User: The target is the ChsH2 C-terminal OB-fold domain-containing protein from Alphaproteobacteria.

Target sequence: MTETVTPVRNRLNEAFWEGAERGQLVLPHCHDSGRAFWPPSPISPFTGGAVDWRQCDPAGRVESLIVYRRAFQQSFAHLIPYGIALVALDAGLRLMVHVENPDDAGAPCVGAAVTVGFRAILPDSMPLPVISNPI

Starting minibinder: GEIEYYYLTIYQNGKKYNATLEVDDDFLKQPGPTLEATVTTDDGKKLPVTVEKETYDGYEDILVVVDDENQ

In silico complex, binder last:
Amino acid sequence: MTETVTPVRNRLNEAFWEGAERGQLVLPHCHDSGRAFWPPSPISPFTGGAVDWRQCDPAGRVESLIVYRRAFQQSFAHLIPYGIALVALDAGLRLMVHVENPDDAGAPCVGAAVTVGFRAILPDSMPLPVISNPI
Amino acid sequence: GEIEYYYLTIYQNGKKYNATLEVDDDFLKQPGPTLEATVTTDDGKKLPVTVEKETYDGYEDILVVVDDENQ
């Protein structure tokens, strides 16, 4: 039985997934400090104040990378090997993203400059945050 | 429960670890965004790790972070 990967979309994270549908990285920012943060919250974790959802610069660098040789979940079993990277965005936020084809010669490595994009990496699924090429 | 084996290549802090995560099949069912575990490297060294989860409906993204590499 094949399950479609569908993010839990709720009032707190809907703007992120609407952005993903457009290929845009949309993140919550503290209104007072301008700092992006994750996970979403109705108030700033830095000040207790208001939250502005807006596009964040998707440029960053790979800080760490895991390549899985056996999927943690059945829905990813056909993508082996696949990667998960922690990307330090230029804005300072760290974001967990997928790495497609991590053993390919051109695949991102630790230290690589990357741009976070969105792709439907599973059949009939929402676009997920991914990186695929160093620049 | 059964023991699950996950074969990983971890790239962190300029180092590369080829390691196995051995956990029971209920491990990822535990609550929280982070879980603690141990991986065994190919040369038999045991390293403490933090497993970070991003949860989707019926699906999770999992990152394995080697704890305190300088201890």

Reply: All structures and binding outcomes here are computed predictions, not measurements.

User: Is the binder replacement Y5W deleterious to binding of the target?

Reply: No, it is predicted to be about neutral. Tyr5, in the binder's first strand, makes a backbone hydrogen bond with target Arg70, whereas tryptophan only grazes that residue. Binder Tyr59 also loses contact with target Leu128. The larger ring seems to offer nothing, and the starting design remains the parent sequence.

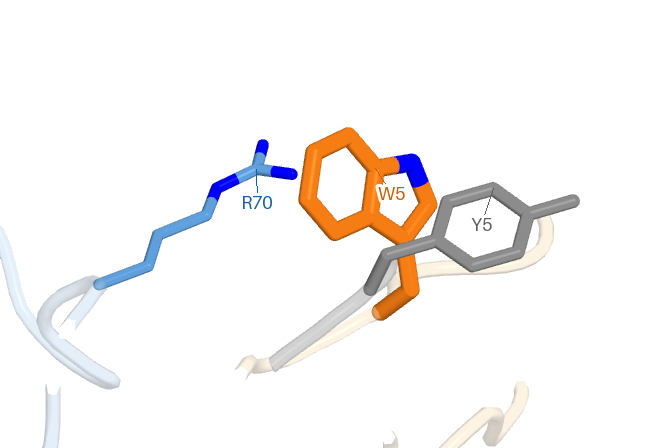
Y5W beside target Arg70, with the old side chain gray, the new one orange and the target's residues blue. Throughout, dashed lines are the polar contacts of just the one model drawn; a bond that most other predictions lack is treated as absent in the text.

User: Should L63K go into the affinity-maturation round?

Reply: No; it is predicted to undermine binding. Leu63, in the binder's fifth strand, rests against target Ile84, Leu86 and Met96. With lysine there, the binder cannot be placed reliably, probably because a charge is costly to bury in this greasy patch.

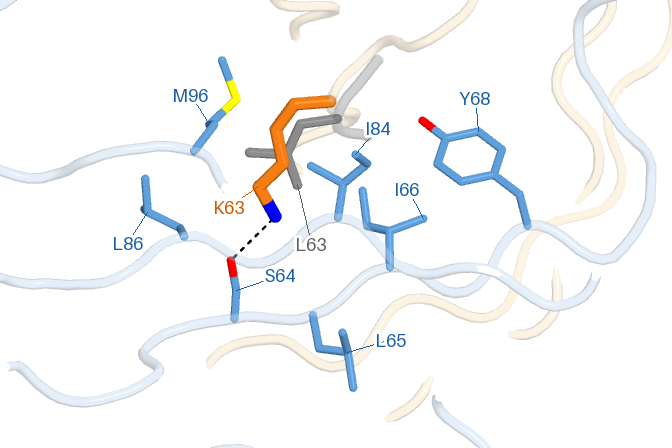
L63K near target Ile84, Leu86 and Met96.

User: Will the target be bound less tightly after I10F?

Reply: Yes, far less tightly, according to the prediction. Ile10 in the binder's first strand lies against target Ile66, and the variant has no dependable binding mode. A rigid ring may not fit there.

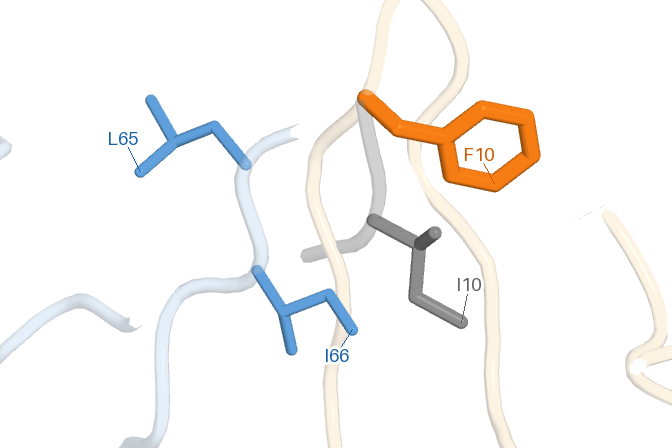
I10F beside target Leu65 and Ile66.

User: Does binding survive Y5D intact?

Reply: Yes, and predicted binding improves. Binder Asp5 only brushes target Arg70, without the backbone hydrogen bond of Tyr5, so direct contacts don't explain the gain. A negative charge near the arginine may help, which would fit the neutral result for uncharged tryptophan. Y5D joins the parent sequence.

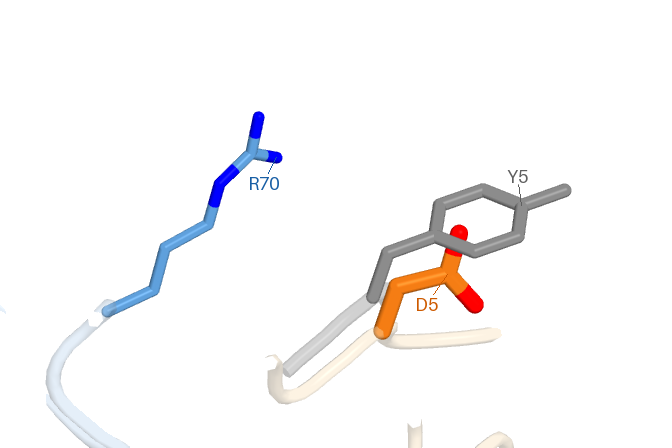
Y5D beside target Arg70.

User: Is I10Y deleterious to binding?

Reply: Yes, it is predicted to be severely deleterious. In place of binder Ile10's fit against target Ile66, there is no credible complex. Tyrosine fares like phenylalanine, suggesting that aromatic bulk is the trouble and a hydroxyl is no remedy.

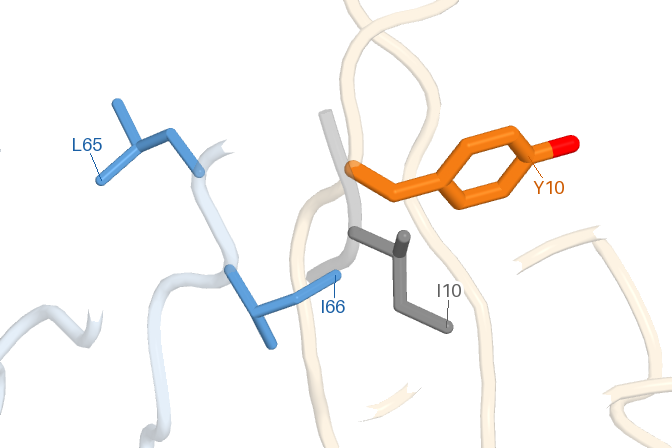
I10Y beside target Leu65 and Ile66.

User: Should D5E, Y59K and I62F go into affinity maturation together?

Reply: No; the set is expected to undermine binding. Binder Glu5 gains a salt bridge to target Arg70. In the binder's loop, Lys59 keeps target Val5 but trades Phe76 for Leu122. In the fifth strand, Phe62 retains isoleucine's contacts with target Tyr68 but loses Phe72.

Elsewhere, binder Tyr56 gains target Met96 and Pro129, and binder Asp57 hydrogen-bonds to target His98, while binder Leu28 and Glu54 release target Phe72 and Trp38, respectively. Lost aromatic packing may outweigh the gains, though no single replacement can be blamed.

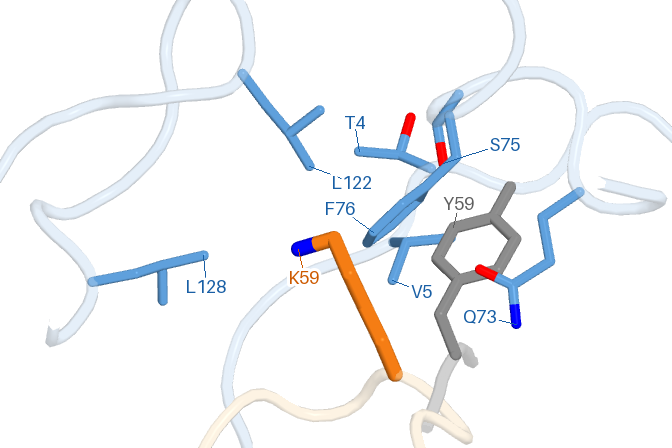
Y59K near target Val5, Phe76 and Leu122.

User: Will the target be bound less tightly after T9W?

Reply: Yes, the modelled binding is much weaker. Binder Thr9 pairs backbone to backbone with target Val67 and hydrogen-bonds to Arg69. Tryptophan leaves the docking uncertain. A small polar residue that favors strands plausibly suits this pairing better than a bulky ring.

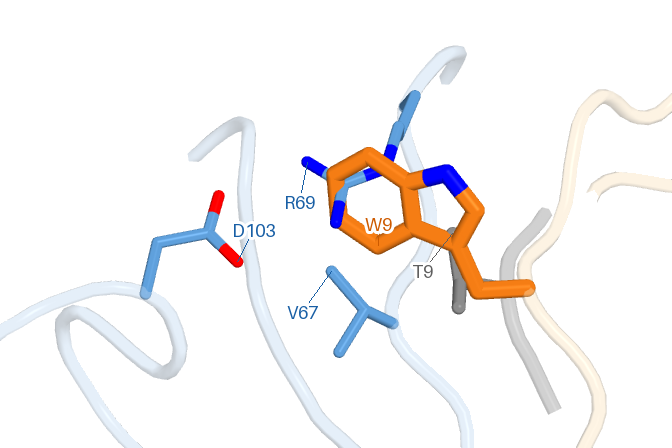
T9W laid onto the parent's pose, near target Val67, Arg69 and Asp103.

User: Does binding survive Y7W, T9I and Y56L intact?

Reply: No, it weakens sharply in the prediction. Binder Tyr7 and Thr9 pair with the backbone of target Arg69 and Val67, while binder loop residue Tyr56 touches target Trp17. The variant has no trustworthy placement. Removing threonine's hydroxyl could contribute, but this trial doesn't isolate it.

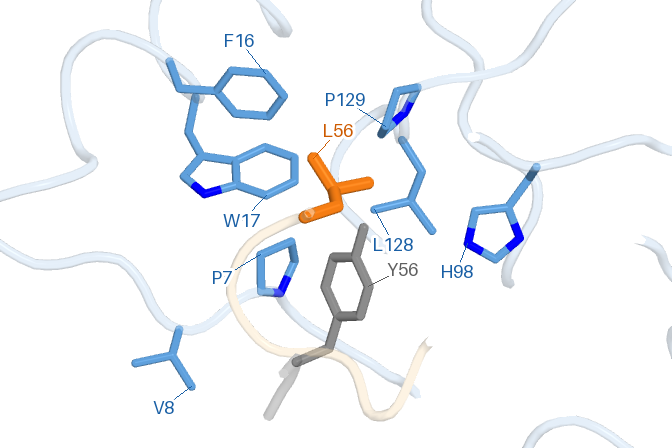
Y56L laid onto the parent's pose, near target Phe16, Trp17 and Pro129.

User: Is the combination of L8F, T9P and L63E deleterious?

Reply: Yes, the predicted harm is large, with no settled complex. In the parent sequence, Leu8 contacts target Ile66 and Tyr68, Thr9 pairs with target Val67, and Leu63 meets target Ile66, Leu86 and Met96. Each replacement is suspect: phenylalanine adds bulk, proline lacks the backbone NH used in strand pairing, and glutamate brings charge to a nonpolar surface.

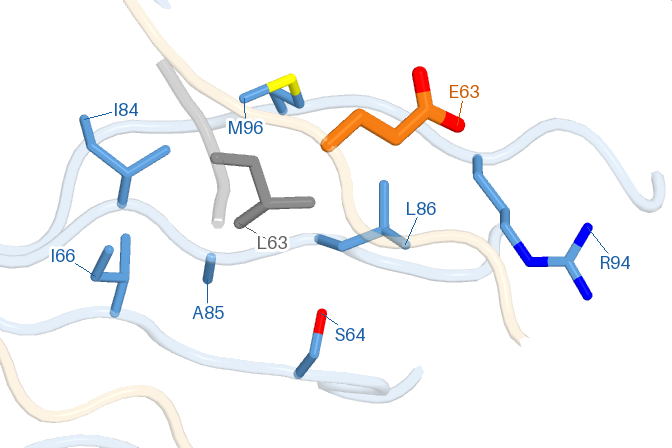
L63E near target Ile66, Leu86 and Met96.

User: Should I10M, Y11L and K53V go into the maturation round?

Reply: No; together they are predicted to undermine binding badly. Binder Ile10 sits on target Ile66, and binder Tyr11 pairs with target Leu65 while covering it and Val67. Lys53, in the binder's fourth strand, hardly reaches target Met96. The variant's position is unresolved; the first-strand replacements seem the likelier cause because they have more to disturb.

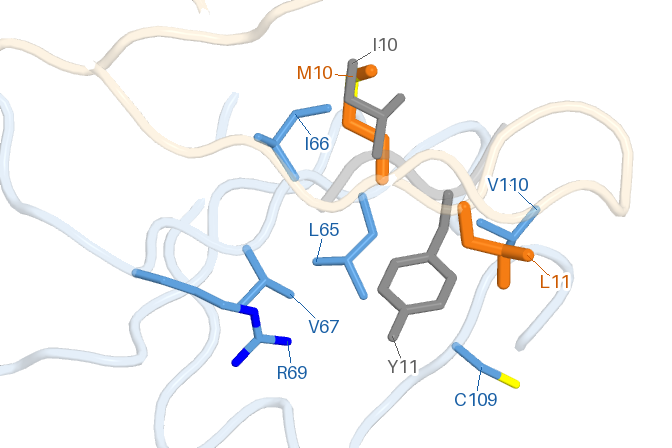
Y11L and I10M laid onto the parent's pose, near target Leu65, Ile66 and Val67.

User: Will the target be held less tightly after D57W?

Reply: Yes, a far looser hold is expected. Binder loop residue Asp57 touches target Val8, and tryptophan yields no convincing arrangement. The loop may need a small or polar residue here, although that contact alone doesn't explain so large a loss.

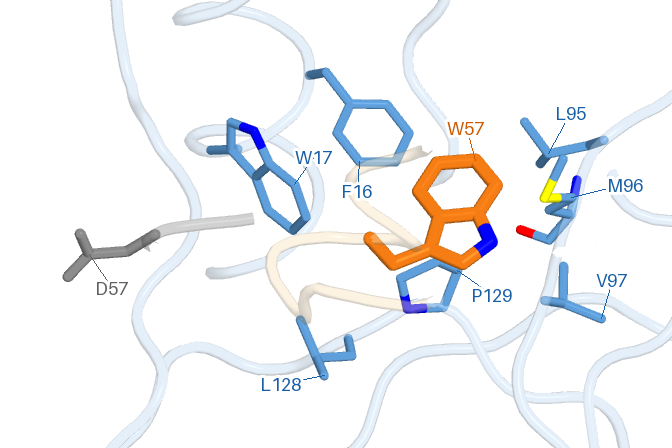
D57W laid onto the parent's pose, near target Trp17, Met96 and Pro129.

User: Does binding survive L21V intact?

Reply: No, it is predicted to weaken. Leu21 reaches from the binder's second strand to target Phe72, while valine, presumably too short, makes no lasting contact. Binder Leu28 also loses target Phe72, and binder Glu54 and Tyr59 lose target Trp38 and Val5, respectively.

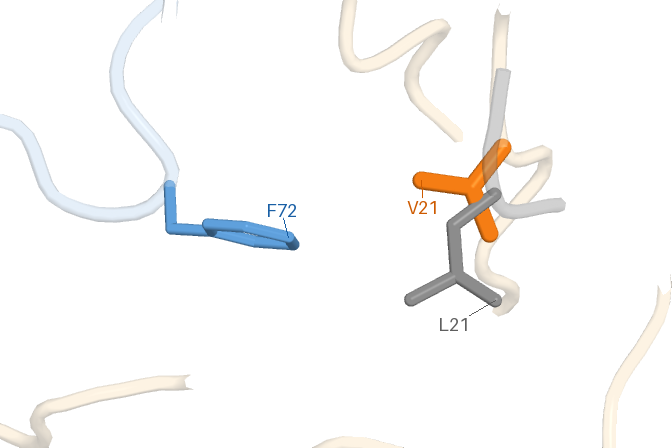
L21V near target Phe72.

User: Are Y6V, Y11D and Y59R deleterious together?

Reply: Yes, they are deleterious in the prediction. At binder position 6, valine keeps target Phe72 but exchanges Ala71 for Tyr68. Binder Asp11 preserves the backbone pairing, yet its packing moves from target Leu65 and Val67 to Val110. Binder Arg59 keeps target Phe76 and loses Val5.

The binder also shifts, giving up hydrogen bonds to target Trp38 and His98 and contact with Trp17. Backbone pairing apparently cannot make up for these combined changes.

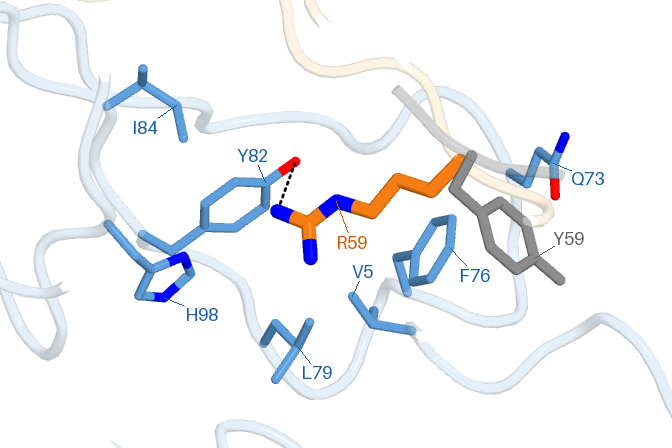
Y59R near target Val5, Gln73 and Phe76.

User: Should L8Y go into affinity maturation?

Reply: No; it is expected to undermine binding greatly. Binder Leu8 nestles against target Ile66 and Tyr68, and no reliable complex emerges with tyrosine. Its larger, polar-tipped ring may crowd the paired strands.

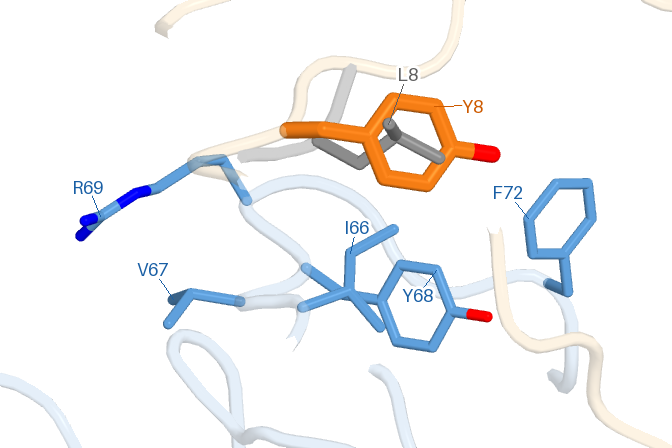
L8Y near target Ile66, Tyr68 and Phe72.

User: Will the target be bound less tightly after I10V, L28Y and L63M?

Reply: Yes, far less tightly, as modelled. Binder Ile10 and Leu63 share target Ile66, the latter also reaching target Leu86 and Met96, while binder loop residue Leu28 touches target Phe72. The variant cannot be positioned with confidence. These side chains remain largely hydrophobic, so shape probably matters too, though their effects can't be separated.

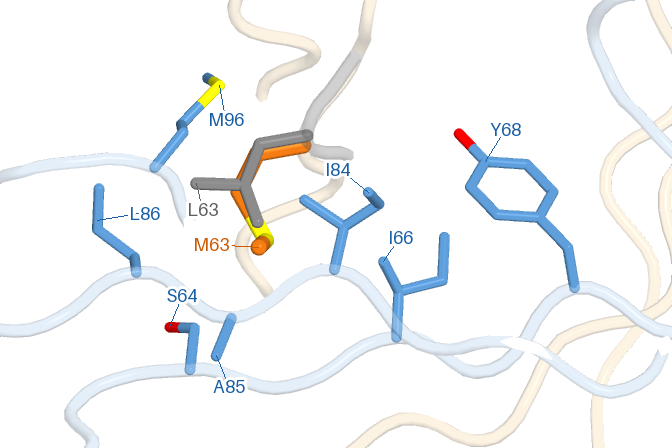
L63M near target Ile66, Leu86 and Met96.

User: Does binding survive L21M, L28F and E52T intact?

Reply: No, computed binding weakens. Thr52, in the binder's fourth strand, settles against target Met96, which glutamate only skimmed. However, binder Met21 and Phe28 both lose the leucines' hold on target Phe72, and binder Leu63 loses target Ile66. Uncovering that phenylalanine may cost more than threonine recovers.

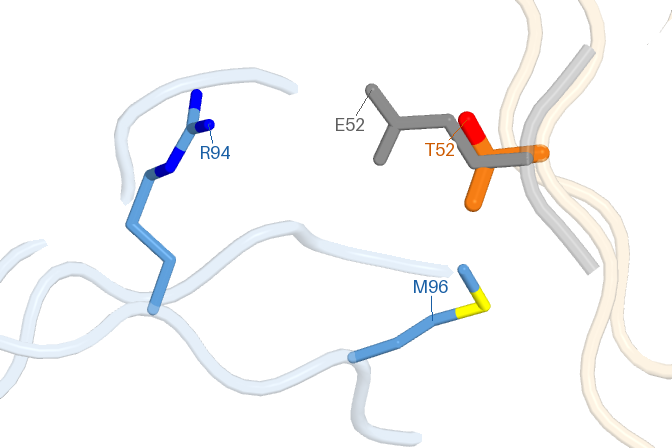
E52T near target Arg94 and Met96.

User: Is V64I deleterious to binding?

Reply: No; it is predicted to be highly advantageous. Val64, in the binder's fifth strand, touches target Ile66. Isoleucine keeps that contact and also reaches target Tyr68, so its extra carbon probably fills a gap while preserving a branched, strand-friendly shape. Binder Glu4 gains packing against target Arg70, although binder Tyr11 and Leu63 lose target Val67 and Ile66, respectively. V64I joins Y5D in the parent sequence.

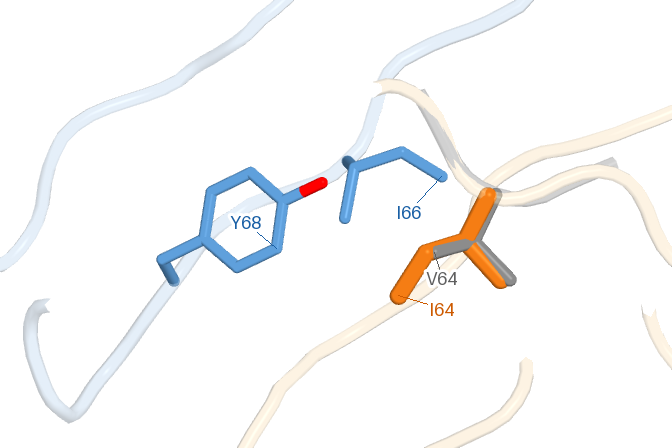
V64I beside target Ile66 and Tyr68.

User: Should Y56E, E60V and D61Y go into the affinity-maturation round?

Reply: Yes; together they are predicted to boost binding, and they enter the parent sequence. All lie in one binder loop. Where Asp61 met target Ile84 and His98, Tyr61 spreads across target Phe76, Ile84, Met96, Val97, His98, Leu128 and Pro129, trading a hydrogen bond to His98 for one to Pro129's backbone. Binder Val60 keeps the backbone hydrogen bond to target Gln73 and adds packing against Pro7 and Phe76. Binder Glu56 loses tyrosine's contact with target Pro129.

The binder shifts: its Tyr7 gains pairing with target Arg70, its Phe27 reaches target Phe72 and its Ile62 meets target Gln73, while its Tyr59 leaves target Val5, Gln73 and Phe76. Fuller coverage of a mostly nonpolar surface plausibly explains the gain, but the credit belongs to the set.

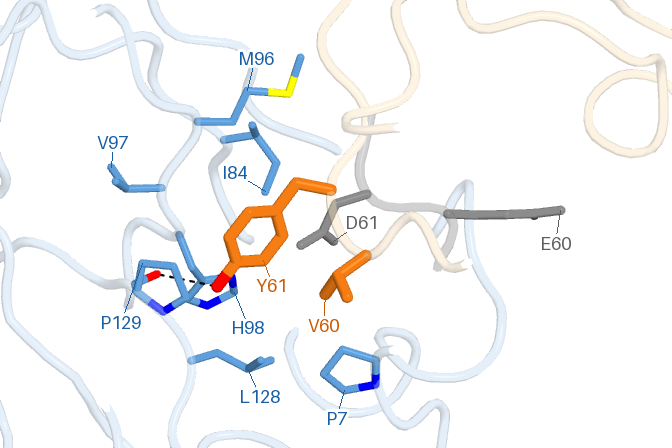
D61Y and E60V near target Pro7, Ile84, Met96, His98 and Pro129.

User: Which design ranks highest overall, and what does this target want from a binder?

Reply: The design carrying Y5D, Y56E, E60V, D61Y and V64I ranks highest, with a confidently modelled interface and far better predicted binding than the start.

Its sequence: GEIEDYYLTIYQNGKKYNATLEVDDDFLKQPGPTLEATVTTDDGKKLPVTVEKETEDGYVYILIVVDDENQ

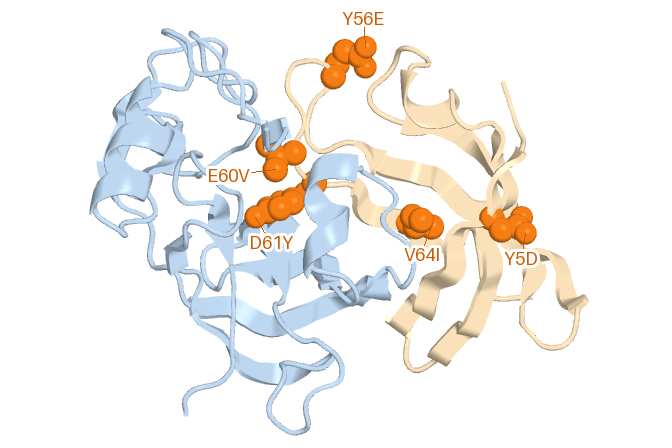
The whole final complex, with the target pale blue, the binder pale orange and side chains that differ from the start as orange spheres.

The predictions favor a first strand whose Tyr7, Thr9 and Tyr11 pair with the target's backbone along Leu65 to Arg70. Binder Leu8 and Ile10 supply aliphatic packing against target Tyr68 and Ile66, and the binder's acidic Glu4 and Asp5 sit by target Arg70.

They also favor hydrophobic cover for target Phe72, from binder Tyr6, Leu21, Phe27, Leu28 and Ile62. In the fifth strand, Leu63 suits target Leu86 and Met96, and isoleucine at 64 does much better than valine. The preceding binder loop does best with nonpolar Val60 and aromatic Tyr61, assessed only together and with Glu56.

They argue against aromatic rings at binder positions 8 and 10, tryptophan at 9 or 57, charge at 63, and shortening Leu21 to valine. Added bulk appears useful where it reaches open target surface without crowding the paired strands.